The target is a putative ModE-family transcriptional regulator from Chthoniobacter, possibly just one domain of it.

Target sequence: MTEPTLKVRVRIMNDEQIAFGPGKAQLLESLLATGSLNRTASLMKMSYVKALSLARTMNEQFAQPLVELARGGKQGGGTHVTELGRKVLAEYQAMADATEKAARPSWLRLRKLLRA

Starting nanobody, numbered sequentially along the chain: QVQLQESGGGLVMTGGSLRLSCAVSGRTIGTLAMAWFRQAPGKEREFVSGMFGVSDNTYSADSVKDRFTISRDKTKNTVYLQMNSLKPEDTAVYYCAAVEIKHFSGGFSPSNFDYWGQGTQVTVSS

All structures and binding outcomes here were computed, and none came from an assay.

## Step 1: K102I/S105Y

Relative to the starting design, K102I/S105Y seemed to leave predicted complex formation unaffected. Both CDR3 positions had only grazed target R86; now I102 made a backbone hydrogen bond to it and Y105 lay against it. Binder N57 gained a hydrogen bond to target E29, but binder I101 lost target Q93, perhaps offsetting the gains. The starting sequence remained the working design.

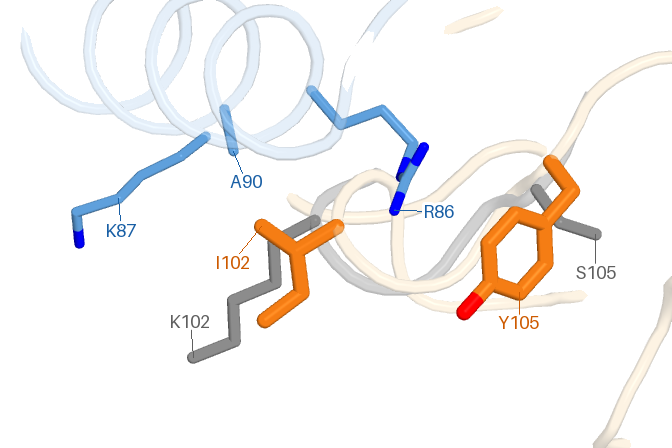
K102I/S105Y near target R86, K87 and A90, with old side chains gray, new ones orange and target residues blue. Dashes in these pictures mark polar contacts in a single prediction; only those that persist from model to model count as bonds in the text.

## Step 2: G30L/G107I

With G30L/G107I, the predicted result was a large loss of binding. No reliable pose emerged. G30 in CDR1 had skimmed target Q93 and D97, while G107 in CDR3 had hydrogen-bonded to target L32, backbone to backbone. Such a close approach may leave no room for a branched side chain.

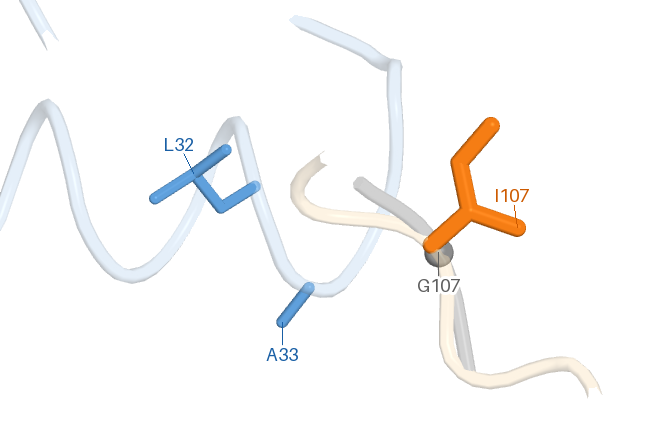
G107I laid onto the earlier pose, beside target L32 and A33.

## Step 3: Y59T/G107F

Here's the deal with Y59T/G107F: it was predicted to bind far worse. Y59 in CDR2 had covered target S30, A33 and L43 and hydrogen-bonded to S30. Threonine has much less reach, and phenylalanine could crowd the backbone contact at 107. Without a dependable pose, either explanation was possible.

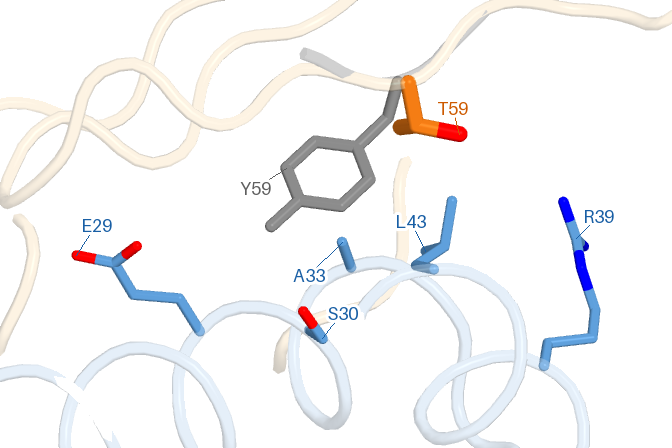
Y59T laid onto the earlier pose, near target S30, A33 and L43.

## Step 4: G30Y/Y59S

Against the working design, G30Y/Y59S seemed to strongly disfavor the modelled complex. The binder's placement became uncertain. G107 was intact this time, so losing the ring over target A33 and L43 may have been enough, though the bulky tyrosine at 30 was also a suspect.

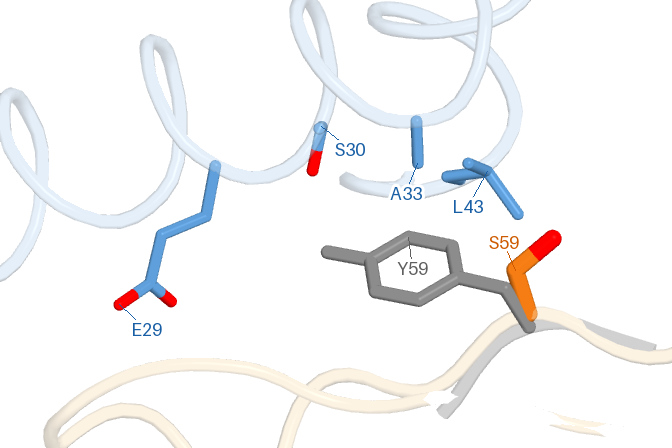
Y59S near target E29, S30, A33 and L43.

## Step 5: D56Y/G107H

Taking on D56Y/G107H brought a steep drop in predicted binding. No convincing pose remained. Tyrosine removed the charge that CDR2 residue D56 had used for a salt bridge with target K7, and histidine again added bulk at 107. The two effects could not be separated.

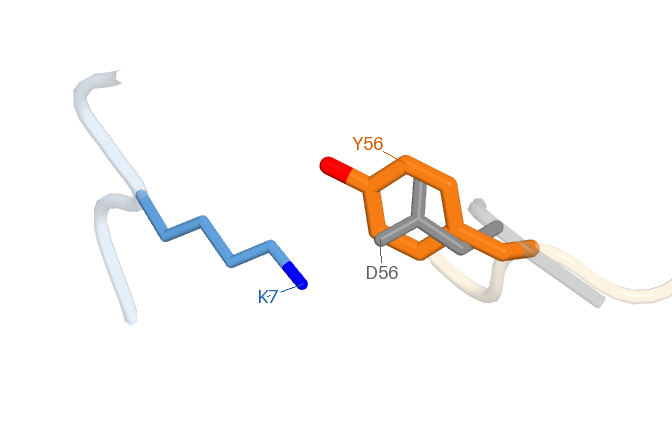
D56Y beside target K7.

## Step 6: N57I/F108M

As for N57I/F108M, it was expected to bind much worse. N57 in CDR2 had rested against target Q26, and F108 in CDR3 against target A33. The variant had no trustworthy pose. Isoleucine may suit that polar neighborhood poorly, and flexible methionine may be a weak substitute for a flat ring.

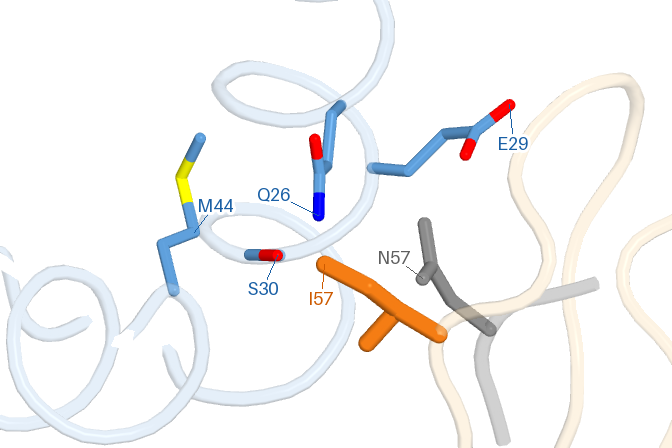
N57I near target Q26, E29 and S30.

## Step 7: F52L/V54L

Compared with the working design, F52L/V54L seemed to disfavor predicted complex formation. In CDR2, L52 kept phenylalanine's contacts with target E29 and L32. L54 extended from target Q93 to A25, L89 and Y92, adding a backbone hydrogen bond to E29. However, binder D56 lost its salt bridge to target K7, and binder N57 left target Q26. The extra packing may have come at the expense of the rest of the loop.

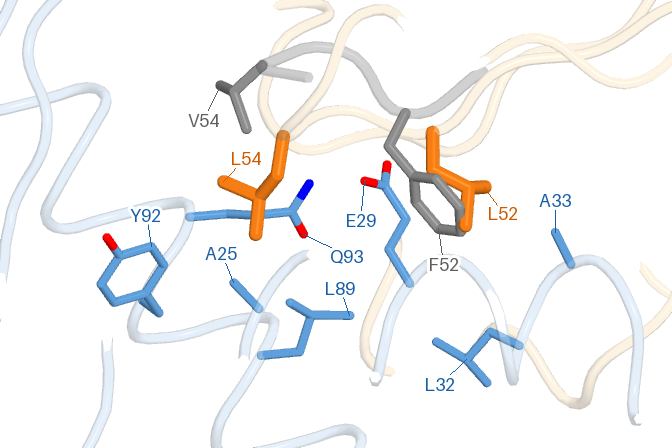
F52L/V54L among target A25, E29, L32, L89, Y92 and Q93.

## Step 8: N57Y/Y59N

With N57Y/Y59N, the result was a major loss of computed binding. The pose could not be resolved with confidence. Moving the ring from 59 to 57 plausibly uncovered target A33 and L43 while crowding target Q26.

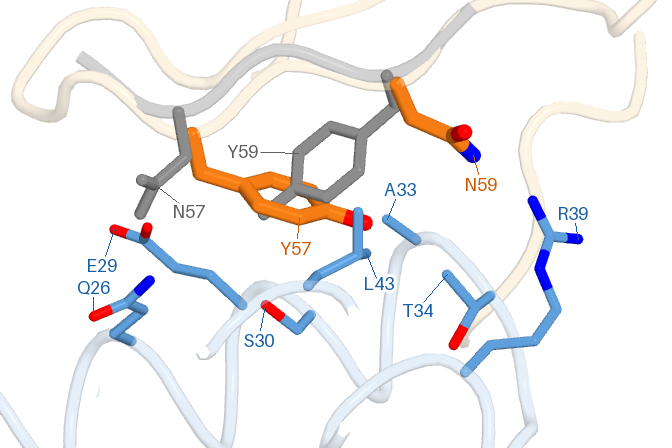
N57Y/Y59N laid onto the earlier pose, near target Q26, S30, A33 and L43.

## Step 9: F52N/S55R

The story with F52N/S55R was far weaker predicted binding. No credible pose was found. Asparagine gave up the hydrophobic ring against target E29 and L32. Arginine might look like a natural partner for E29, but little S55 already hydrogen-bonded to it, and a long side chain may not have fitted.

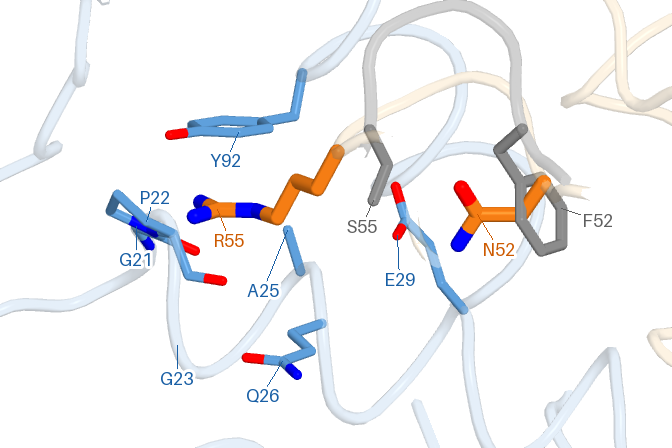
F52N/S55R laid onto the earlier pose, near target A25, Q26 and E29.

## Step 10: G30R/F52Y

Relative to the working design, G30R/F52Y seemed to heavily disfavor the predicted complex. Arginine sat where glycine had brushed target Q93 and D97, yet the nearby negative charge yielded no reliable pose. Bulk at 30 or the new hydroxyl at 52, near target L32, could have been responsible.

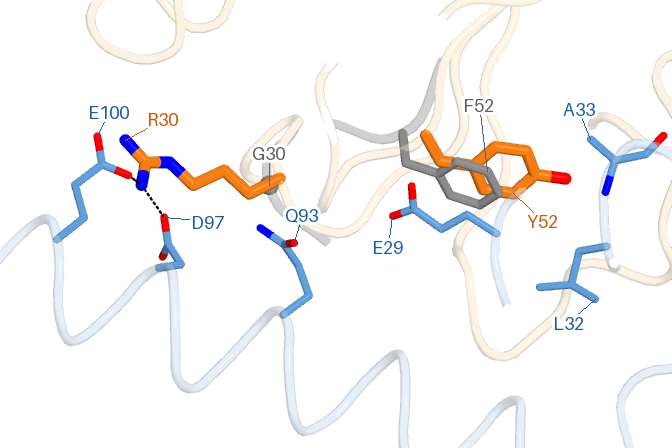
G30R/F52Y near target E29, L32, Q93 and D97.

## Step 11: G53W/F108Y

Taking on G53W/F108Y gave a large improvement in predicted binding. Position 53 in CDR2 had no consistent target contact before or after, and Y108 sat on target A33 as phenylalanine had. Elsewhere, binder N57 gained a hydrogen bond to target E29 and binder K102 a backbone one to target R86, while binder Y59 lost its bond to target S30.

The changed residues' own contacts did not explain the gain. Tryptophan may have steadied the loop, but neither change was tested alone. This became the working design.

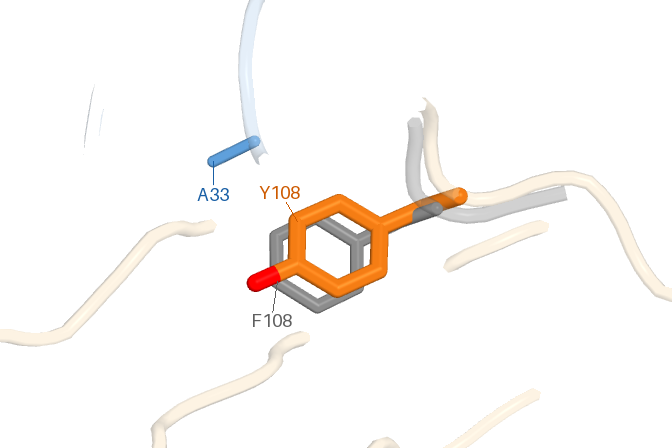
F108Y beside target A33.

## Step 12: F52S/G106S

So here's the deal with F52S/G106S: it was modelled to bind far worse. The pose became unreliable. Serine probably left a gap where F52 had met target E29 and L32. G106 in CDR3 had only brushed L32, but its flexibility may also have mattered.

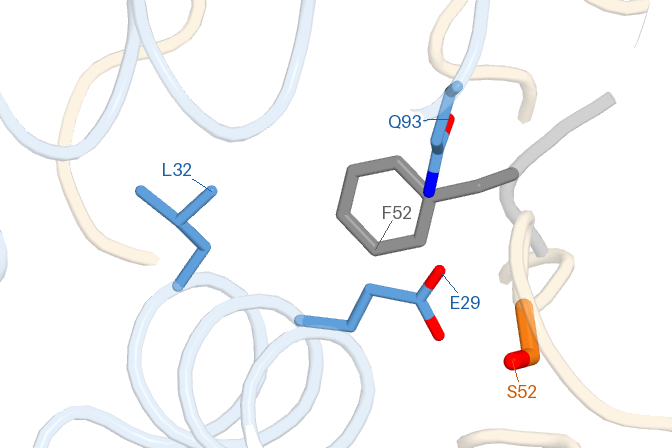
F52S laid onto the earlier pose, near target E29, L32 and Q93.

## Step 13: V54Y/Y59F

Against the working design, V54Y/Y59F seemed to favor predicted complex formation. V54 had contacted target Q93 and D97. Tyrosine kept both, reached target A96, and hydrogen-bonded to the A96 backbone and to target E100, a good use of a long ring with a polar tip.

F59 still covered target S30, A33 and L43, so its hydroxyl appeared dispensable. Binder N57 traded contact with target Q26 for a hydrogen bond to S30. The contacts pointed toward Y54, though it was not isolated. Both changes joined the working design.

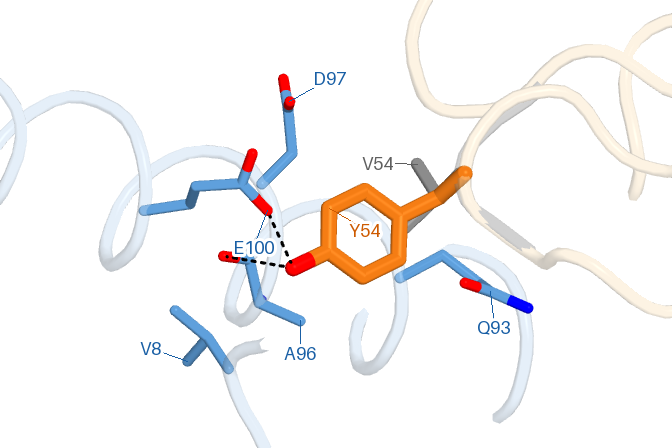
V54Y near target Q93, A96, D97 and E100.

## Step 14: F59W/Y108L

With F59W/Y108L, the predicted result was a loss of binding. W59 retained target A33 but lost S30 and L43, so the larger ring covered less. L108 only skimmed A33, where tyrosine had rested firmly. Both apparently fitted this patch less well.

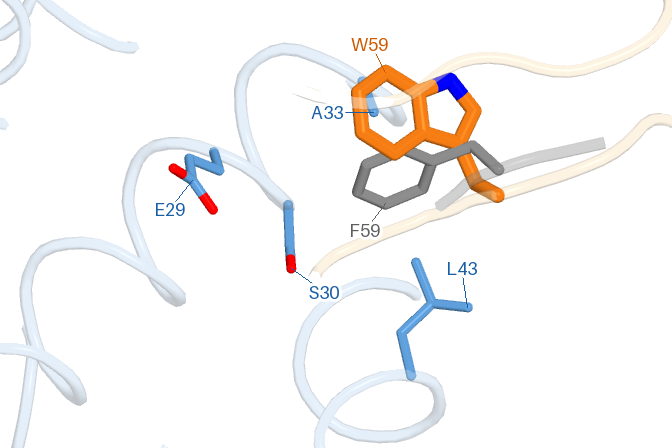
F59W near target S30, A33 and L43.

## Step 15: H103Y/F104L

As for H103Y/F104L, it was expected to bind worse. In CDR3, Y103 only grazed target R86, just as histidine had. F104 had pressed against target L32, whereas leucine made only glancing contact with L32 and R86. That thinner hydrophobic contact was the likelier cause.

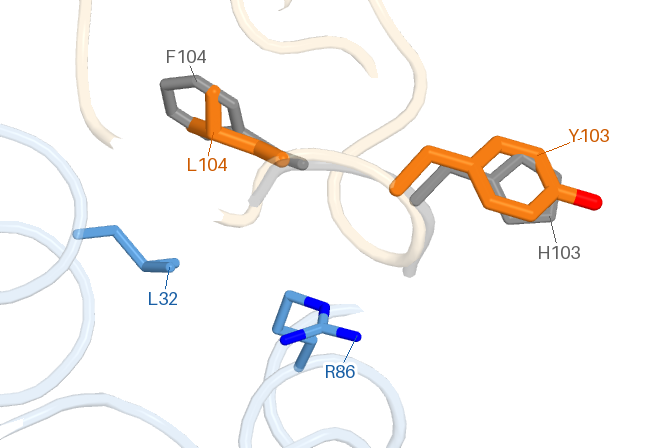
H103Y/F104L near target L32 and R86.

## Step 16: G30A/F52Y

Relative to the working design, G30A/F52Y seemed to leave predicted complex formation about the same. A30 firmed up contact with target D97. Y52 stayed against target E29 and hydrogen-bonded to its backbone, but lost L32, while binder Y54 lost its bond to target A96. The pair was not kept. Tolerance of Y52 here cast suspicion on the arginine in step 10, although the background differed.

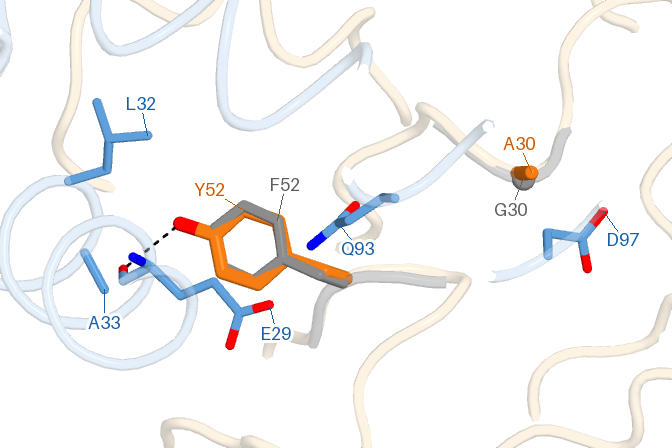
G30A/F52Y near target E29, L32, Q93 and D97.

## What the predictions favor

The best design came from step 13. It carried G53W/V54Y/Y59F/F108Y, with a confidently modelled interface and far better predicted binding than the start.

Final sequence: QVQLQESGGGLVMTGGSLRLSCAVSGRTIGTLAMAWFRQAPGKEREFVSGMFWYSDNTFSADSVKDRFTISRDKTKNTVYLQMNSLKPEDTAVYYCAAVEIKHFSGGYSPSNFDYWGQGTQVTVSS

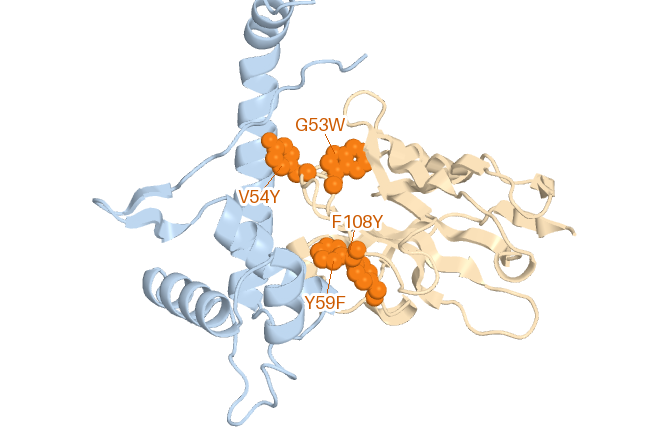
The final complex, with the target pale blue, the binder pale orange and side chains that differ from the start as orange spheres.

The predictions favor aromatic rings along the target helix bearing L32 and A33: F52 and F104 against L32, F59 over S30, A33 and L43, and Y108 on A33. Small polar S55 and N57 supply hydrogen bonds to target E29, with N57 also reaching S30.

On the target's other face of the site, they favor Y54 stretching from Q93 to E100, with binder I101 against L89 and A90, T31 against A94, and the K102 backbone bonded to R86. Salt bridges pair binder D56 with target K7 and framework K74 with target E100. W53 is worth keeping alongside Y108, though its role is unexplained.

The predictions argue against anything bulky at binder position 30, replacing G107, small polar residues at 52 or 59, tryptophan at 59, and non-aromatic residues at 104 or 108. Every change came in a pair, so each of these warnings is an inference.